# Fitting a minibinder to a STAS domain

The surface this binder covers is a mostly helical patch on a STAS domain-containing protein from Psittacicella. Aliphatic and aromatic side chains lie there alongside polar and charged ones, a few of them on loops.

Target sequence: MYTIDLQEGVVTFNNDLTHSTVATLEKNVDQIINELKSVKTATVSFDFSKCESVDTSGFALILVLLRKVEDDKALKTKEVHLQAAERIKVFASLYDLTEFLNKYF

Starting binder, 84 residues long: SPVEEIKQHVHQALYNLRRLMETGTKPVYEIVEIFLRNLIRRLERLADFYKGSGEAKEARELEALIERARRLYEEARRKREAAA

The predicted pose of the binder on its target:
Amino acid sequence: MYTIDLQEGVVTFNNDLTHSTVATLEKNVDQIINELKSVKTATVSFDFSKCESVDTSGFALILVLLRKVEDDKALKTKEVHLQAAERIKVFASLYDLTEFLNKYF
Amino acid sequence: SPVEEIKQHVHQALYNLRRLMETGTKPVYEIVEIFLRNLIRRLERLADFYKGSGEAKEARELEALIERARRLYEEARRKREAAA
């Protein structure tokens, strides 16, 4: 589902983010958070370059992940970015969430 | 038509969010509430636009979508509160 480059602080999603894949990824959310605690950089990036499809459930799960990073005591001081996130930007616009997500672009 | 495209999009969104909630926890419910609040606000403004334009059929169709979205919003809210 994902890989983490701890040296660069990059989480790459290796599958589409849709209703067919999101249940598996949701089970991994806490593991992603825990692995990110070992990142040494000041930034954490989520990379969507390998996601060919995103639906509403996938978009909502990314929002959950971002919320958990922001709430984690070890991670809340890190700057968070979304890379190759054109599909995420489209969903943000469609659901009037651009202002909420603006800081991550 | 624009309203038919909106209906298809909203029906798919509500189905996907309900599926997500079936495996969810408190953070999932919180996000679904935010998502649905924003969707309902947009649909309400659009329904008001159609009412002001004299297009009552379109407004009623949007209001039906709003009601379905509100039911899911309240379900998410109840699940979030139960998870607290």
């Amino acid at each position: 589902m994902y890989t983490i480059d701890l040296q660069e602080g990059v989480v790459t999603f290796n599958n589409d983010l849709t209703h067919s894949t999101v249940a598996t990824l949701e089970k991994n959310v806490d593991q992603i958070i825990n692995e990110l605690k070992s990142v040494k950089t000041a930034t954490v990036s989520f990379d969507f370059s390998k996601c060919e499809s995103v639906d509403t459930s996938g978009f909502a799960l990314i929002l959950v992940l971002l919320r958990k990073v922001e709430d984690d005591k070890a991670l809340k001081t890190k700057e968070v970015h979304l890379q190759a996130a054109e599909r995420i930007k489209v969903f943000a616009s469609l659901y009037d969430l651009t202002e909420f997500l603006n800081k991550y672009f | 038509s624009p309203v038919e495209e909106i209906k298809q999009h909203v029906h798919q969104a509500l189905y996907n969010l309900r599926r997500l909630m079936e495996t969810g926890t408190k953070p999932v419910y919180e996000i679904v509430e935010i998502f649905l609040r924003n969707l309902i606000r947009r649909l309400e403004r659009l329904a008001d636009f159609y009412k002001g334009s004299g297009e009552a059929k379109e407004a009623r169709e949007l209001e039906a979508l709003i009601e379905r979205a509100r039911r899911l919003y309240e379900e998410a809210r109840r699940k979030r509160e139960a998870a607290a």

Every structure and every effect on binding described here comes from computer modelling, with nothing measured at the bench. Each mutant is built from the incumbent, the best design so far, and compared with it. All swaps are in the binder.

## E30S, I34V and F35S

What happens when E30S, I34V and F35S shrink three side chains on helix 2?

The mutant is a far poorer predicted binder. In the starting design, E30 forms a salt bridge with target R67, I34 grazes target L97, and F35 rests against target T56, F59 and Y95. The mutant cannot be placed reliably. Losing both a charge pair and a large nonpolar contact is a plausible cause, though no swap is isolated.

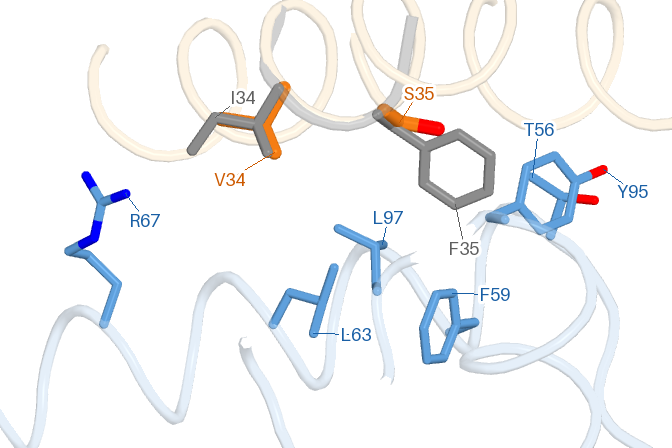
F35S and I34V overlaid on the earlier pose, with old side chains gray, new ones orange, and target T56, F59, L63, R67, Y95 and L97 blue. Each close-up shows one of several predicted models, with close polar atoms joined by dashes; the discussion ignores those that don't recur across predictions.

## I34D

How does I34D, an acid on helix 2, fare alone?

It underperforms in silico and has no dependable pose. I34 only brushes target L97, so the cost may come from putting a charge beside a nonpolar residue, or from aspartate's weak tendency to form helices.

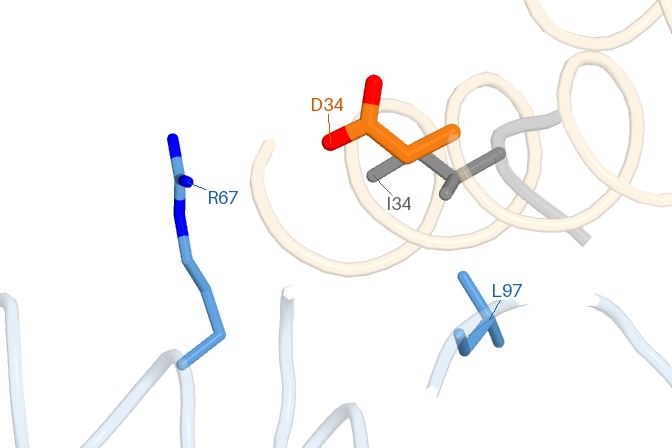
I34D with target R67 and L97.

## T23V, F35K and L39F

What follows from T23V on helix 1 with F35K and L39F on helix 2?

A large predicted loss follows, and the binder's position becomes uncertain. Valine cannot make the hydrogen bond from T23 to target E26, lysine brings charge to the largely nonpolar site of F35, and phenylalanine adds bulk where L39 meets target Y95. Any of these could contribute.

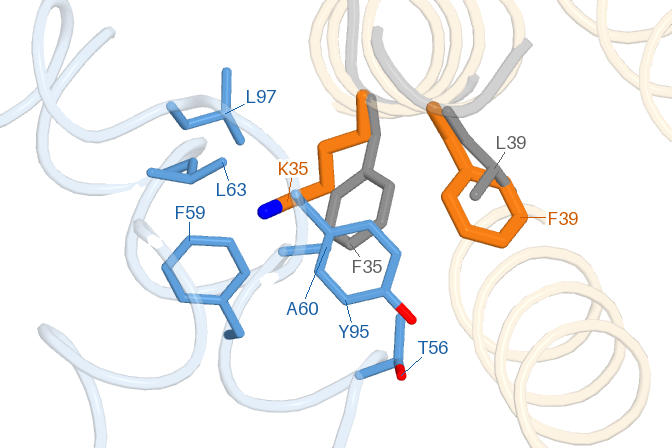
F35K and L39F overlaid on the earlier pose, with target T56, F59, A60, L63, Y95 and L97.

## N16G, L17V and I31A

Does trimming helix 1 with N16G and L17V, and helix 2 with I31A, help or hurt?

The mutant underperforms badly in silico, with no trustworthy placement. In the incumbent, N16 lightly touches target H19, D55, T56 and S57, and L17 skims target A60. I31 sits more firmly against target L63 and V64, which alanine may be too short to reach. Glycine could also loosen helix 1.

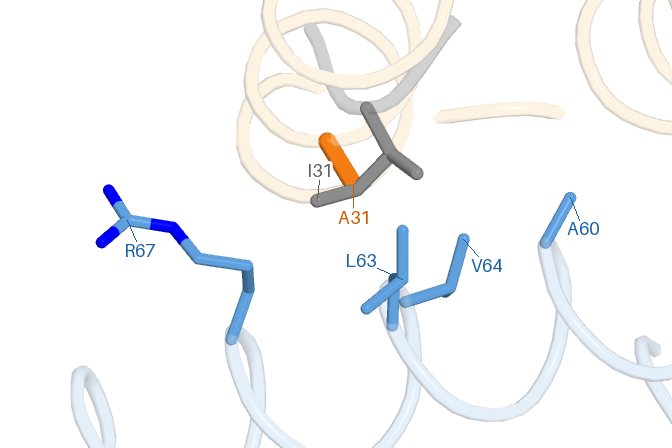
I31A with target A60, L63, V64 and R67.

## A13R

What does A13R, a long, charged side chain on helix 1, do?

It gives a much poorer predicted binder. The methyl group of A13 lies directly against target T56, so arginine probably lacks room, although no reliable pose confirms this.

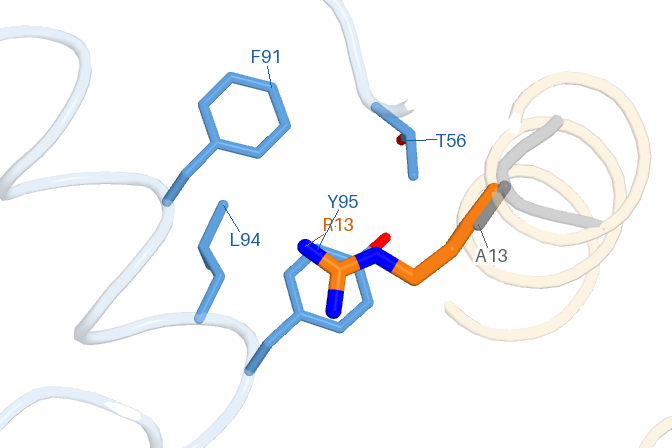
A13R overlaid on the earlier pose, with target T56, F91, L94 and Y95.

## A13G

What does A13G, which removes that side chain, do?

It gives a much better predicted binder, which replaces the starting design as the incumbent. G13 only grazes target T56 and Y95, but new packing appears elsewhere: binder Y15 on target H19, binder N16 on target D55, and binder F35 on target A60. Removing the methyl group seems to let the helices settle more snugly, which also fits the arginine result.

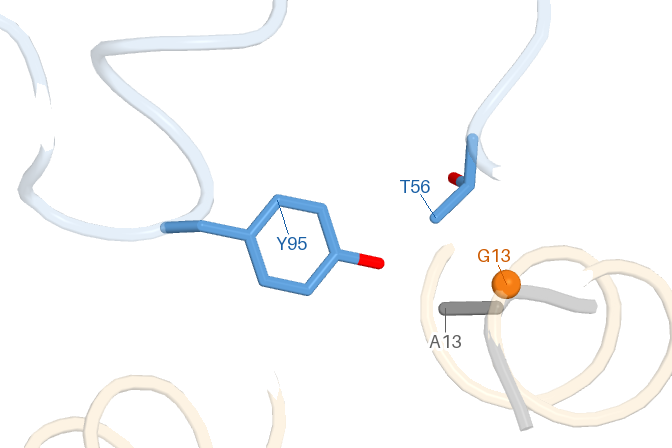
A13G with target T56 and Y95.

## G24Y

How does the design respond to G24Y in the loop after helix 1?

The predicted loss is large. G24 hardly reaches target E26, whereas Y24 lies against target V22, A23 and E26 and hydrogen-bonds to the backbone of the first two. However, binder Y15 loses its packing with target H19, binder N16 its packing with target S57, and binder T23 its hydrogen bond to target E26. The ring apparently gains its contacts at the expense of helix 1.

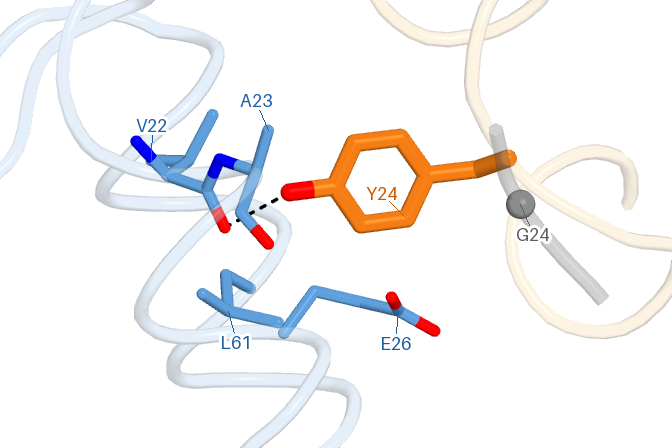
G24Y with target V22, A23, E26 and L61.

## E30Y

What comes of trading charge for a ring with E30Y on helix 2?

The mutant underperforms in silico. The salt bridge to target R67 becomes a packing contact, while binder N16 stops packing against target T56 and binder I31 against target R67. That arginine seems better served by an opposite charge.

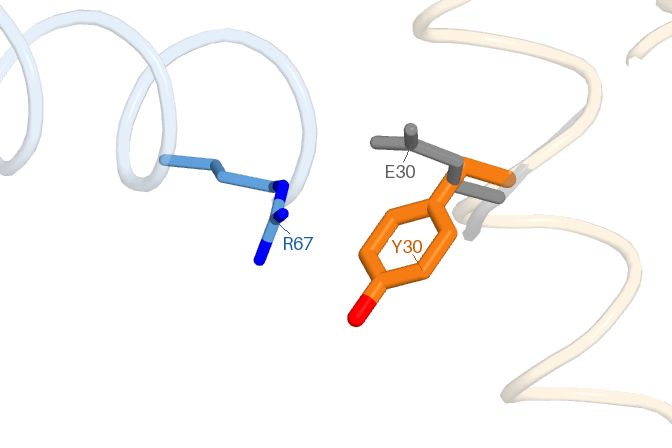
E30Y with target R67.

## L39T

Where does L39T on helix 2 leave the design?

It becomes a far poorer predicted binder, without a convincing pose. L39 leans on the ring of target Y95. Threonine is shorter, more polar and less suited to a helix, so it probably covers that ring poorly.

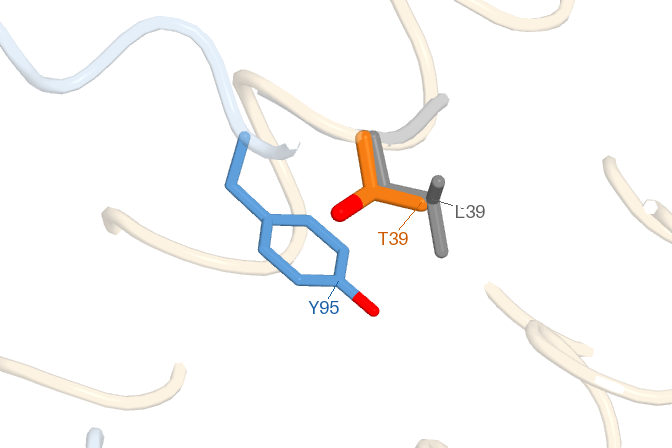
L39T with target Y95.

## Y15F, V28I and N38D

What is the effect of Y15F on helix 1 with V28I and N38D on helix 2?

Together they bring a large predicted loss. In the incumbent, Y15 meets target H19, V28 skims target E26 and V64, and N38 hydrogen-bonds to the backbone of target Y95 while touching target D96. Aspartate lacks asparagine's hydrogen-bond donor and may repel that acid, but three swaps and an unresolved pose leave the cause open.

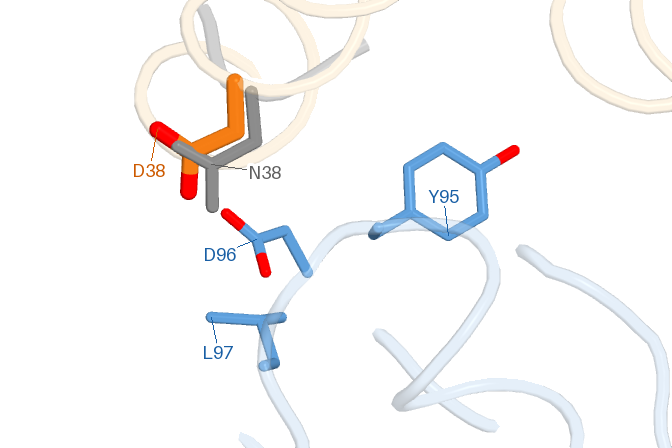
N38D overlaid on the earlier pose, with target Y95, D96 and L97.

## E30L, F35Y and N38G

How does helix 2 take E30L, F35Y and N38G?

The mutant heavily underperforms in silico, and its placement is unclear. Leucine cannot form the salt bridge to target R67, and glycine has no side chain to bond to the backbone of target Y95. Tyrosine adds a hydroxyl where F35 nestles among target T56, F59, A60, L63, Y95 and L97, possibly a costly place to bury one.

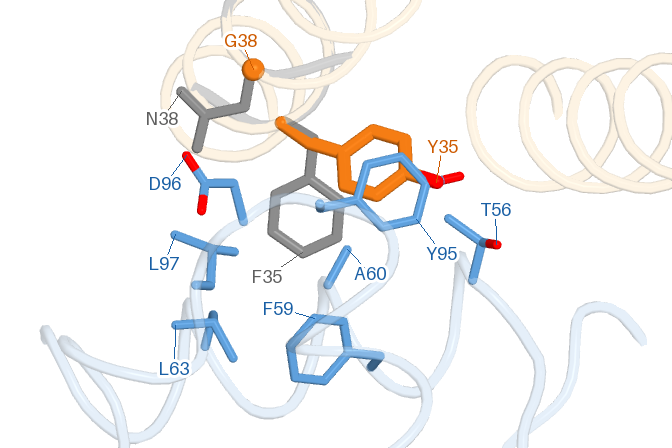
F35Y and N38G overlaid on the earlier pose, with target T56, F59, A60, L63, Y95, D96 and L97.

## N16I, T23Q and N38H

What results from N16I and T23Q on helix 1 plus N38H on helix 2?

The result is a much poorer predicted binder that sits differently on the target. N16 hydrogen-bonds to target H19 and D55, whereas I16 lies against target V22, S57, A60, L61 and V64. Q23 gives up the bond to target E26 and brushes target K68. H38 touches target Y95 and D96 without the backbone bond. The lost polar links may help set the binder's orientation.

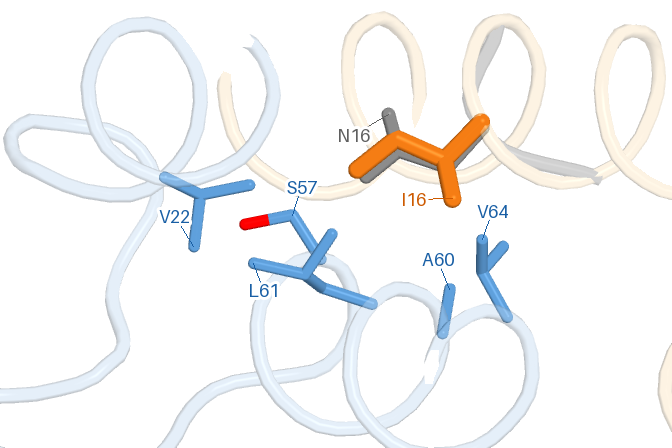
N16I, with the old binder overlaid on the new pose, beside target V22, S57, A60, L61 and V64.

## Y15K, N16Q and E30R

Which way do Y15K and N16Q on helix 1, with E30R on helix 2, move the prediction?

They produce a predicted loss. Unlike Y15, which rests on target H19, K15 finds no lasting contact. Q16 hydrogen-bonds to target T56 instead of H19 and D55. R30 puts a positive charge near target R67, so a likely repulsion replaces the salt bridge, though its share of the loss is unknown.

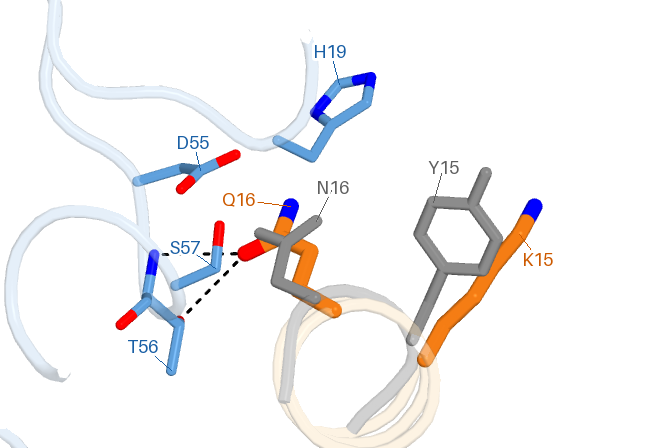
N16Q and Y15K with target H19, D55, T56 and S57.

## R80A

What does R80A on helix 3 change?

The mutant outperforms the incumbent in silico and takes its place, carrying A13G along. Neither R80 nor A80 is in steady contact with the target, so local contacts do not explain the gain. Elsewhere, binder T23 trades its hydrogen bond to target E26 for packing against target A23 and E26, and binder T25 now bonds to that glutamate.

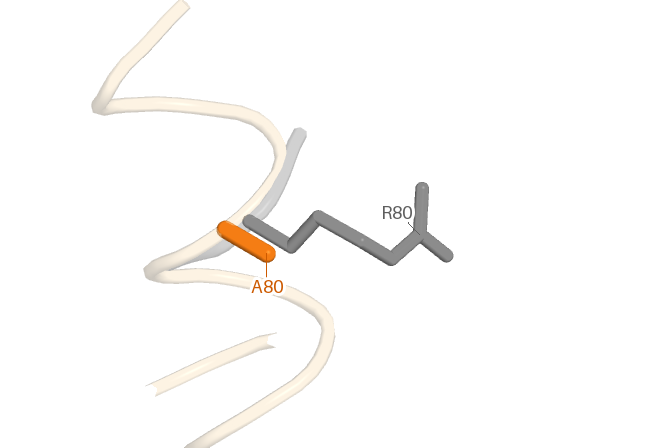
R80A, with no target residue near enough to draw.

## P27N, F35H and L39R

How do P27N, F35H and L39R, all on helix 2, compare with the incumbent?

They make a far poorer predicted binder with no settled pose. P27 touches target K68, F35 occupies the patch around target F59 and L63, and L39 covers target L94 and Y95. All three replacements are more polar, which probably suits this mostly greasy surface less well.

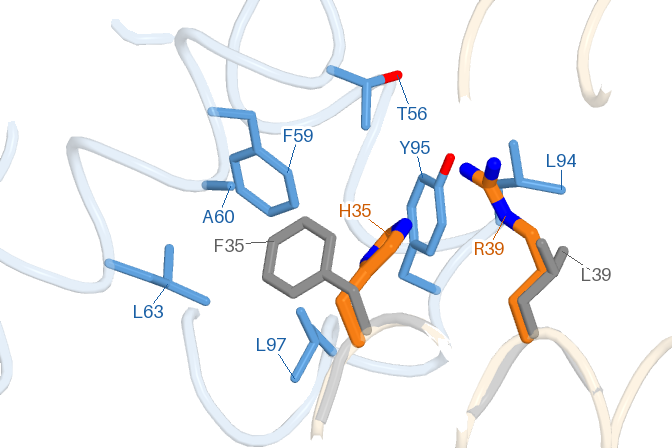
F35H and L39R overlaid on the earlier pose, with target T56, F59, A60, L63, L94, Y95 and L97.

## L17F

What happens when L17F enlarges a nonpolar side chain on helix 1?

The swap causes a large predicted loss. F17 keeps leucine's contact with target T56 and adds target Y95. Binder R42 gains contacts with target L94 and D96, and binder N16 a hydrogen bond to target T56. Yet N16 loses its bond to target H19 and its packing on target D55, and binder Y15 also leaves that histidine. The extra bulk may push helix 1 out of place.

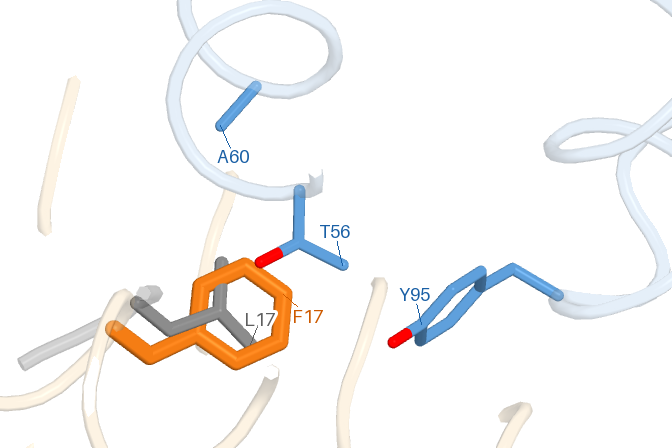
L17F with target T56, A60 and Y95.

## N16S, R19K and F35I

How do N16S and R19K on helix 1 fare with F35I on helix 2?

The mutant is a better predicted binder and becomes the incumbent. S16 gives up hydrogen bonds to target H19 and D55 for one to the backbone of target S57, and touches target H19 and S57. K19 rests on target H19 as arginine does. I35 keeps target F59, A60, L63 and Y95 but no longer covers T56 and L97.

Elsewhere, binder T23 returns from packing to hydrogen bonding with target E26, binder E30 regains its salt bridge with target R67, and binder R42 bonds to the backbone of target L94. Binder L20 loses target A60. No single swap can take the credit, but binder position 35 evidently need not be aromatic.

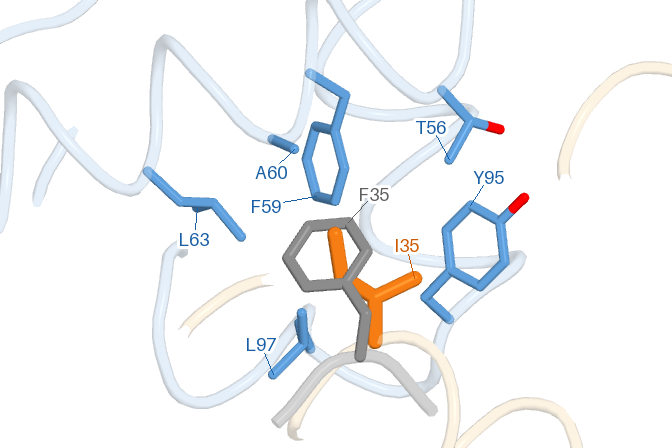
F35I with target T56, F59, A60, L63, Y95 and L97.

## What this target wants from a binder

The best design overall carries A13G, N16S, R19K, F35I and R80A. It is a far better predicted binder than the start, and its interface is modelled with confidence.

Its sequence: SPVEEIKQHVHQGLYSLRKLMETGTKPVYEIVEIILRNLIRRLERLADFYKGSGEAKEARELEALIERARRLYEEARRKAEAAA

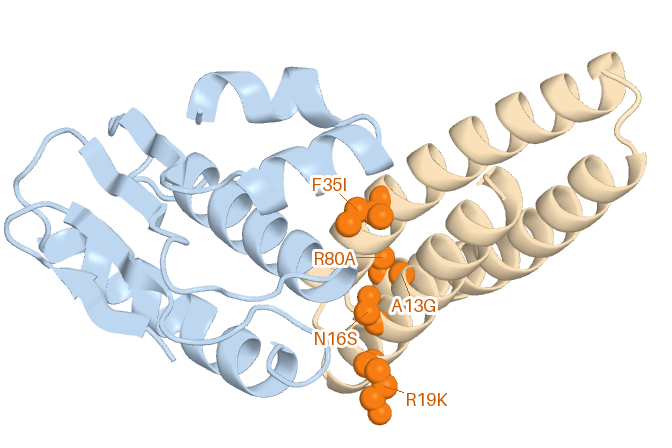
The final complex, with the target pale blue, the binder pale orange, and side chains that differ from the start as orange spheres.

The predictions favor a nonpolar face on helix 2, where binder I31, I35 and L39 cover target F59, A60, L63, V64 and Y95. Every mutant that makes this face more polar underperforms, although only L39T is tested alone.

Around that core, they favor matched polar partners: an acid at binder position 30 for target R67, threonine at binder position 23 for target E26, and donors at binder positions 38 and 42 for the target backbone from S93 to Y95.

On helix 1, they favor glycine at position 13 and leucine over phenylalanine at 17, both facing target T56. Binder Y15, a small polar S16 and K19 gather around target H19, while binder H9 bonds to target Y95 and binder L20 covers target V22 and S57. Alanine is preferred to arginine at binder position 80 for reasons that remain unclear.

The predictions disfavor extra bulk at binder positions 13, 17 and 24, aspartate at 34, and loss of the acid at 30. As G24Y and L17F suggest, a new contact is worth little if it displaces those already in place.